# Mutations in a minibinder against Drosophila ferritin light chain

The target was ferritin light chain from Drosophila melanogaster.

Target sequence: KDDEYCQNTVITACSTSAFSANSICNARFAGIDHIEPEIQSYINANLAKSYDYLLLATHFNSYQKNRPGFQKLYQGLSDRSFEDSIALIKQVTRRGGIVDFNTRHESSGSVSTKRGTLEVDELHSLALALDTEKQLATGATHVHSRATHATDAERDPELAHYFEENFLGKQAESVRKLSGYANDLAKLMKVPDPSLSVYLFDEYLQKQ

Starting binder sequence: GPKSKEEIQAEIERNFRDHMARVEMLIEVVREFLAKVRAELKTAGGEDAARKRDLIAELEQLLAILLQHRREIIAEFLAQQ

Here is the predicted structure of the unmutated complex.
């Protein structure tokens, strides 16, 4: 039992020429061991989605499309996903984890397979973004579920609260907003020349 | 935990306000553009005038769609009460 405490490790290190960190003198507690792999997978998902959103933003910023409203929307989603990945990295580090980007499995993303389809139109891009935000929301919900629906040794109220406070509500809002955009634009495009509808919707997005 | 009835009603009301705000802003965007094209028509001639009349008709159709959409949003909200 005394071997499980950091103070014993420090005492031993003081009787040798070097102190080496070991598994006892770390910041890990509660369910972090159980949940960390899911968090690291979620970090990778946020990074991948941030890149996918940036590709969409640059696509609509091209001289051929010239859709500043859609560009603004996707640049904002890209920035948010990236900031979220940084926040998650900081949280893992605070809980005694180390993020290794070179060996983590990424969640597959439908946007990452679209590099050869640079001709994504405006309505399809909203559908793609909606799917992406649903995937991110589901990922956050999964991590939260692992933190709350586990045994006492695996449960982690700090991580559950972190996700509740920083992810779950925000993601529900994003999903609702993109669903509204997709449905509104689809309705507006039920006209003989939908290009005007897209132009006006882009004007609307610029004002958001 | 599961959401209370008060939390569910609050979400319904927030969804309604957000959806109405989007549609009303879209209506305003269309009305602003329509007013601009109507003003330009007053000094237009020939094929330019014909093109602007066609554009006005398209904008009026879009406005009608948005106004119907707004009515549907209101009806849906009332049905949830």
């Amino acid at each position: 039992k005394d071997d499980e405490y950091c103070q014993n490790t420090v005492i031993t290190a003081c009787s040798t020429s070097a102190f080496s960190a070991n598994s006892i003198c770390n910041a890990r507690f509660a369910g972090i061991d159980h949940i960390e792999p899911e968090i690291q997978s979620y970090i990778n998902a946020n990074l991948a989605k941030s890149y996918d959103y940036l590709l969409l933003a640059t696509h609509f910023n091209s001289y051929q499309k010239n859709r500043p409203g859609f560009q603004k929307l996707y640049q904002g989603l890209s920035d948010r996903s990236f900031e979220d990945s940084i926040a998650l990295i900081k949280q893992v580090t605070r809980r005694g984890g180390i993020v290794d980007f070179n060996t983590r499995h990424e969640s597959s993303g439908s946007v990452s397979t679209k590099r050869g389809t640079l001709e994504v139109d405006e309505l399809h891009s909203l559908a793609l973004a909606l799917d992406t935000e649903k995937q991110l929301a589901t990922g956050a919900t999964h991590v939260h579920s692992r933190a709350t629906h586990a045994t006492d040794a695996e449960r982690d109220p700090e991580l559950a609260h972190y996700f509740e406070e920083n992810f779950l509500g925000k993601q529900a809002e994003s999903v609702r907003k993109l669903s509204g955009y997709a449905n509104d634009l689809a309705k507006l495009m039920k006209v003989p020349d939908p290009s005007l509808s897209v132009y006006l919707f882009d004007e609307y997005l610029q004002k958001q | 935990g599961p959401k209370s009835k008060e939390e569910i009603q609050a979400e319904i009301e927030r969804n309604f306000r957000d959806h109405m705000a989007r549609v009303e802003m879209l209506i305003e965007v269309v009305r602003e553009f329509l007013a601009k094209v109507r003003a330009e028509l007053k000094t237009a001639g020939g094929e330019d005038a014909a093109r602007k009349r066609d554009l006005i008709a398209e904008l009026e159709q879009l406005l009608a769609i948005l106004l119907q959409h707004r009515r549907e949003i209101i009806a849906e909200f009332l049905a949830q009460q």

All structures and binding effects described here were computed, not measured.

## Arg22Leu

The Arg22Leu mutant was predicted to bind less tightly than the starting design. On the binder's first helix, Arg22 had lain against target Gly180, Tyr181 and Tyr204 and formed a salt bridge with Asp184. The mutant could not be placed reliably, so the lost charge was only a possible explanation. The starting design remained the current lead.

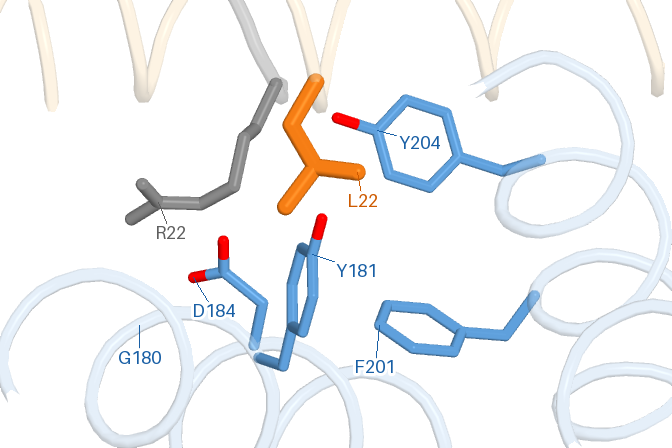
Arg22Leu, with the old side chain gray, the new one orange, and target residues including Tyr181, Asp184 and Tyr204 blue. Here and below, any dashes link polar atoms that lie close in one sampled model; only those that persist from model to model count as bonds in the text.

## Arg22Asp

Swapping in Arg22Asp gave a far stronger predicted binder, which became the current lead. The short, acidic side chain gave up arginine's contacts and formed a salt bridge with target Lys177. The position apparently could use either charge, because the target offered a partner for each.

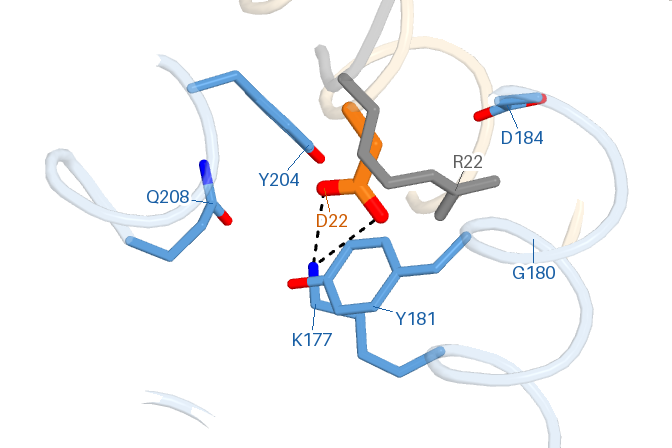
Arg22Asp with target Lys177, Asp184 and Tyr204.

## Lys42Ala

With Lys42Ala, the modelled grip on the target was about the same. Neither side chain made a lasting target contact from this first-helix position, which probably explained the indifference. Lys42 was retained.

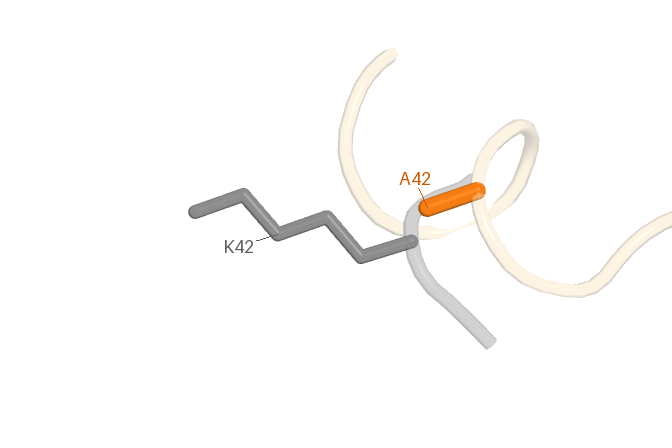
Lys42Ala, with no target residue near enough to draw.

## Leu66Met

Against the target, Leu66Met performed better than the current lead in the predictions and was carried forward. Both residues touched target Leu188 from the second helix. Binder His69 gained packing against target Asp184, while binder Ile65 left target Lys187. Flexible methionine may have fitted this hydrophobic spot more comfortably than branched leucine.

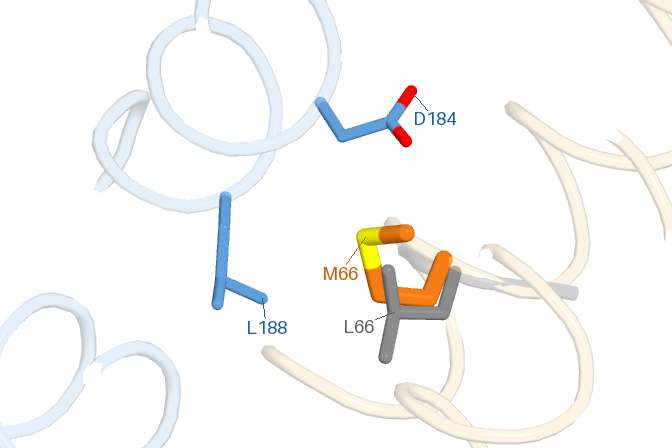
Leu66Met with target Asp184 and Leu188.

## His69Asn

The His69Asn mutant showed far poorer predicted binding and was dropped. On the second helix, His69 had rested against target Asp184 and Lys187, hydrogen-bonding to the former. Asparagine hydrogen-bonded to both, but neither it nor binder His19 packed against Asp184. Its shorter reach may have cost more than the added bond returned.

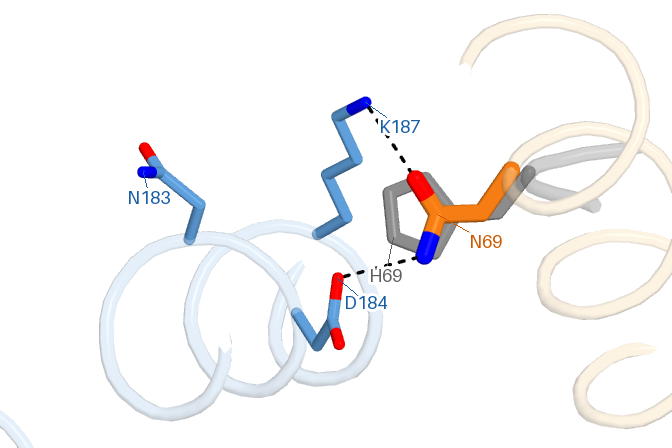
His69Asn with target Asn183, Asp184 and Lys187.

## His19Asp

When introduced into the current lead, His19Asp impaired predicted binding and was not kept. On the first helix, His19 had touched target Gly180 and hydrogen-bonded to Asp184. Aspartate instead paired with target Arg176, while binder Asp22 lost its own salt bridge to that arginine. The two acids may have competed for one partner.

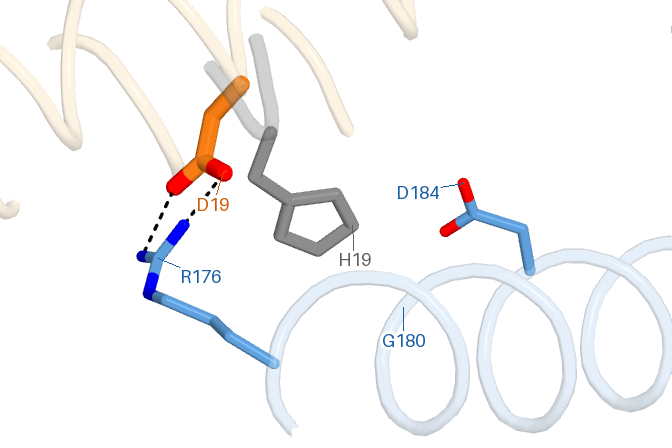
His19Asp with target Arg176, Gly180 and Asp184.

## His19Asp + Asp22Arg

The His19Asp + Asp22Arg mutant was expected to bind slightly more tightly, and became the current lead. Asp19 again paired with target Arg176. Position 22 exchanged salt bridges to target Arg176 and Lys177 for one to Asp184, and regained Gly180, Tyr181 and Tyr204.

Aspartate had been the favored residue 22 alongside binder His19, but arginine was favored alongside Asp19. Giving these neighbors separate partners plausibly explained the reversal.

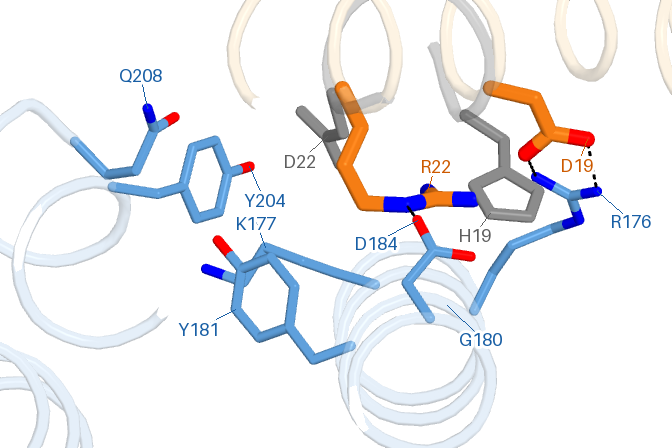
His19Asp + Asp22Arg with target Arg176, Lys177, Asp184 and Tyr204.

## Arg22Tyr + His69Gln

Swapping in Arg22Tyr + His69Gln left a far weaker predicted binder, and neither mutation was kept. Both original residues had engaged target Asp184. Without them the binder adopted a different pose, with Tyr22 against target Arg104 and Gln69 hydrogen-bonded to the backbone of target Val99 and Phe101. Neither mutation could be blamed individually.

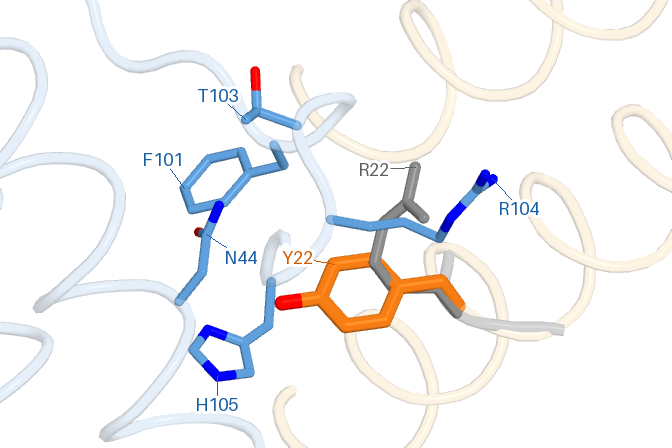
Arg22Tyr, with the old binder overlaid on the new pose, near target Phe101, Arg104 and His105.

## Gln61Glu

With Gln61Glu, the binder was predicted to grip about as well as before. Both similarly shaped residues touched target Val191 from the second helix, and the added charge found no partner. Gln61 stayed.

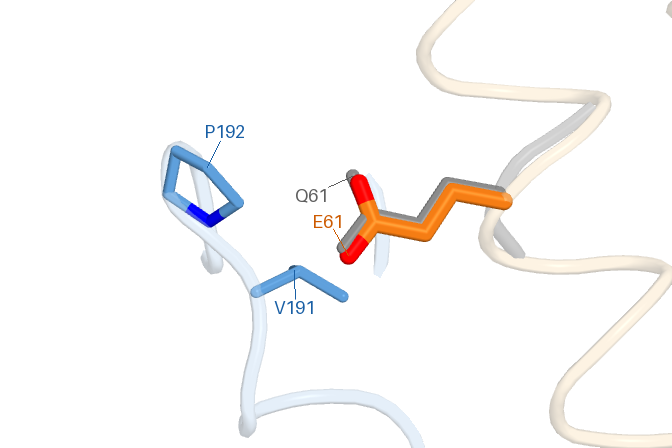
Gln61Glu with target Val191 and Pro192.

## Glu58Gln

In the calculations, Glu58Gln performed on par with the current lead. Glutamine removed a second-helix negative charge near target Asp193 and touched Leu196, but binder Glu72 lost its salt bridge to target Lys187. Either the repulsion mattered little or the changes offset each other. Glu58 was retained.

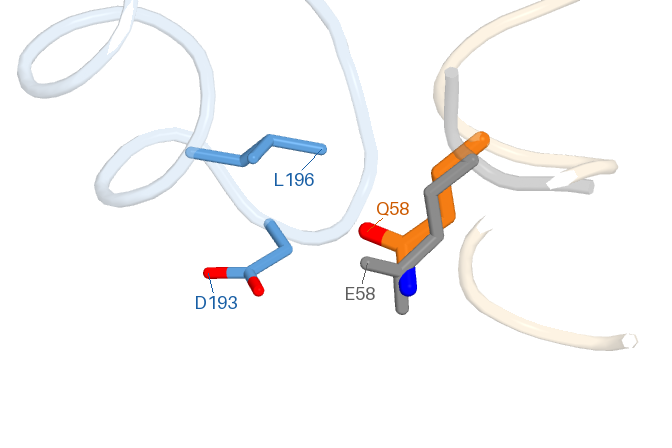
Glu58Gln with target Asp193 and Leu196.

## Gln61Leu

The Gln61Leu mutant showed essentially unchanged computed binding and was set aside. Leucine met target Val191 just as glutamine had, so a more hydrophobic side chain apparently added little there.

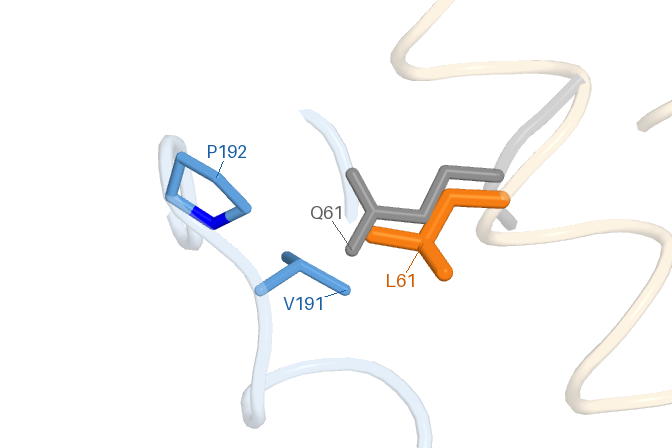
Gln61Leu with target Val191 and Pro192.

## Asn15Asp

Introducing Asn15Asp had no appreciable effect on predicted binding. On the first helix, Asn15 had leaned against target Arg176, and aspartate added a salt bridge and a backbone hydrogen bond to it. Binder Asp19 already paired with that arginine, perhaps making another acid redundant. Asn15 stayed.

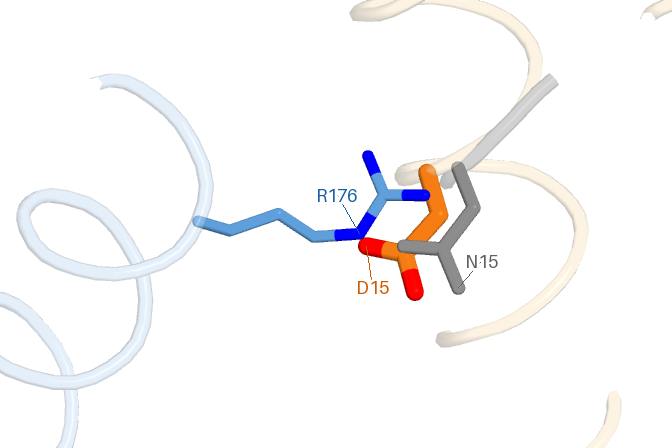
Asn15Asp with target Arg176.

## Val23Lys

The Val23Lys mutant was predicted to bind far less tightly and was discarded. On the first helix, Val23 had only grazed target Asp184, whereas lysine formed a salt bridge with it. However, binder Arg22, Val29 and Gln61 lost contact with target Tyr204, Leu200 and Val191, respectively. The long side chain may have crowded an already occupied aspartate and disturbed the wider packing.

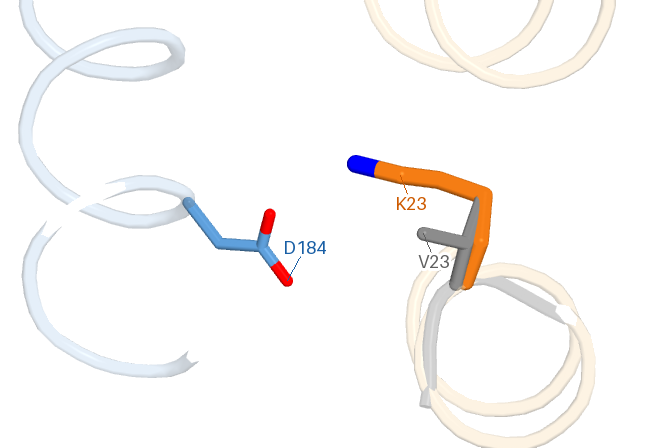
Val23Lys with target Asp184.

## His69Glu

Swapping in His69Glu left an about equally good binder in the model, and His69 was retained. Glutamate replaced the hydrogen bond to target Asp184 with a like-charge approach, but formed a salt bridge with target Lys187 as binder Glu72 lost its own. Its greater length and that pairing might explain why it was tolerated where asparagine was not.

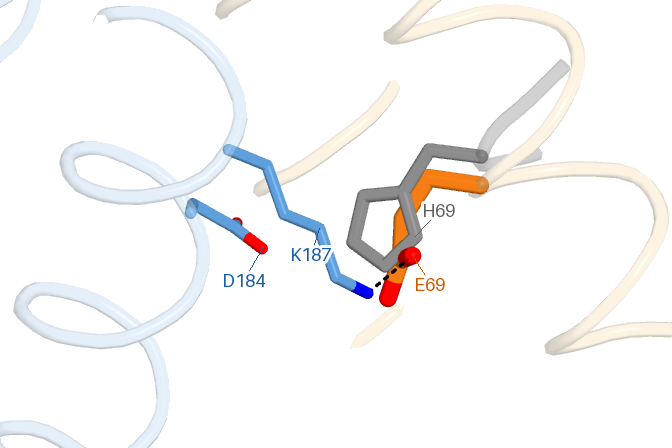
His69Glu with target Asp184 and Lys187.

## Leu59Gly

With Leu59Gly, the predicted grip improved, and this mutant became the current lead. On the second helix, Leu59 had pressed against target Leu196, which glycine scarcely reached. Binder Phe33 now contacted Leu196, while binder Leu55 no longer did. Glycine usually destabilizes helices, but removing the side chain may have let the target leucine settle against the aromatic ring.

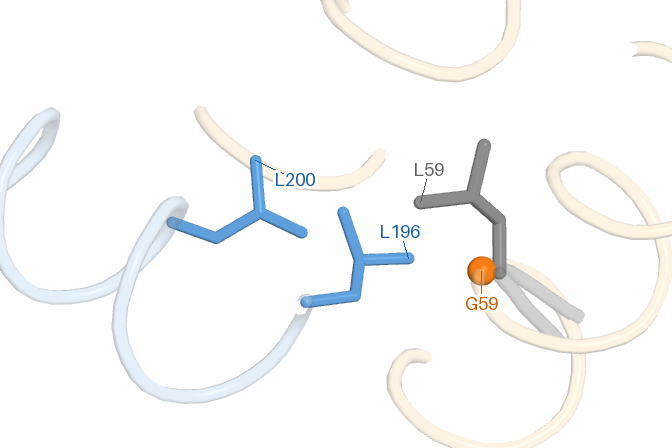
Leu59Gly with target Leu196 and Leu200.

## Asn15Tyr

Against the target, Asn15Tyr was computed to perform on par with the current lead and was not adopted. Tyrosine lay against target Arg176 as asparagine had. Neither the larger ring nor a salt bridge gained between binder Arg14 and target Glu173 brought an evident benefit.

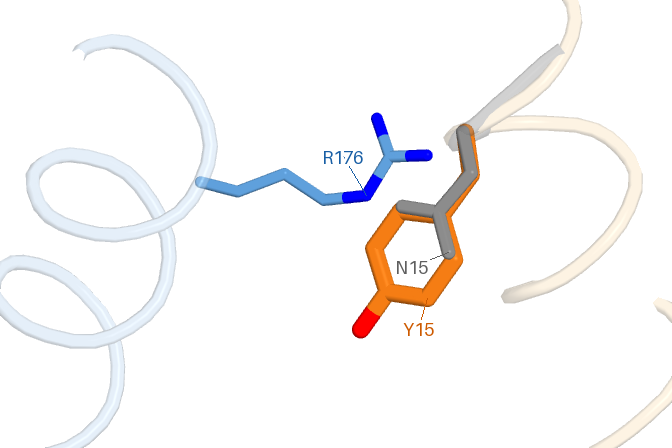
Asn15Tyr with target Arg176.

## Phe33Met + Leu62Asn

The Phe33Met + Leu62Asn mutant showed about the same predicted binding and was not carried forward. On the first helix, Met33 kept phenylalanine's contacts with target Leu196 and Leu200 but lost Tyr199. On the second, Asn62 kept target Leu188, lost Val191 and Leu196, reached Leu200 and hydrogen-bonded to Ser197. That bond may have offset the lost packing, though the mutations were not tested separately.

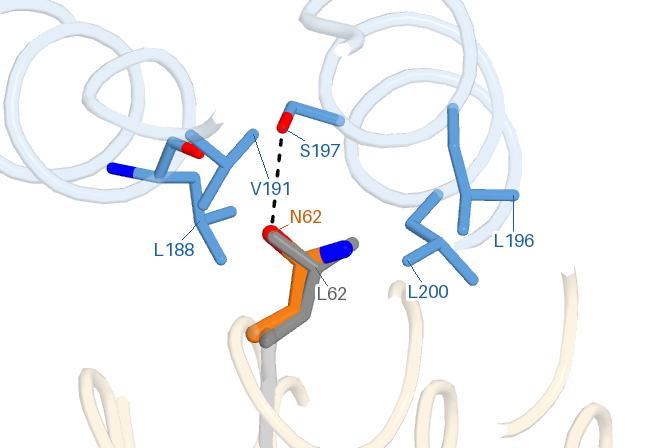
Leu62Asn with target Leu188, Val191, Leu196, Ser197 and Leu200.

## Gln61Ala

When introduced into the current lead, Gln61Ala made little difference to predicted binding and was not kept. Alanine gave up glutamine's contact with target Val191, suggesting that this contact contributed little.

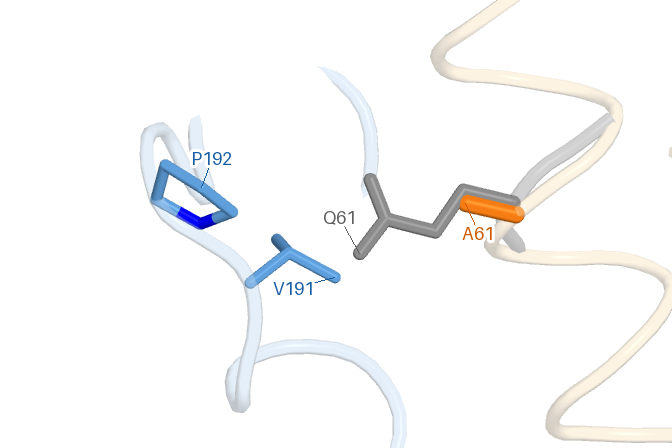
Gln61Ala with target Val191 and Pro192.

## His19Asp + Leu59Gly + Leu66Met

The best design overall carried His19Asp + Leu59Gly + Leu66Met, with position 22 back to arginine. It was predicted to bind far better than the start, through a confidently modelled interface.

Final binder sequence: GPKSKEEIQAEIERNFRDDMARVEMLIEVVREFLAKVRAELKTAGGEDAARKRDLIAEGEQLLAIMLQHRREIIAEFLAQQ

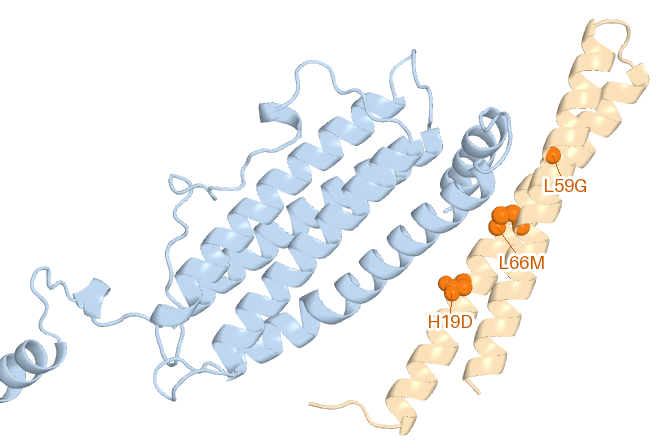
The final complex, with the target pale blue, the binder pale orange and the side chains that differ from the start as orange spheres.

## What the predictions favored for this target

The predictions favored charges matched as a set. Binder Asp19 paired with target Arg176, while binder Arg22 paired with target Asp184 and lay against Tyr181 and Tyr204. His19 with Asp22 in the binder came close, but acids at both positions did worse. Position 69 suited histidine or glutamate, facing target Asp184 and Lys187.

Hydrophobic contacts made up much of the remaining interface. Binder Met25, Leu26, Val29, Phe33 and Leu62 covered the target surface around Leu196, Leu200, Phe201 and Tyr204, although Met33 with Asn62 was tolerated. Methionine was preferred to leucine at binder position 66, and glycine to leucine at 59. Binder Glu32 and Glu72 added salt bridges to target Lys207 and Lys187, while binder positions 15, 42, 58 and 61 were indifferent to the mutations tried.

The predictions argued against leucine at binder position 22, lysine at 23, asparagine at 69, and Tyr22 combined with Gln69. An added salt bridge or hydrogen bond was no guarantee of better predicted binding, especially when existing packing was lost with it.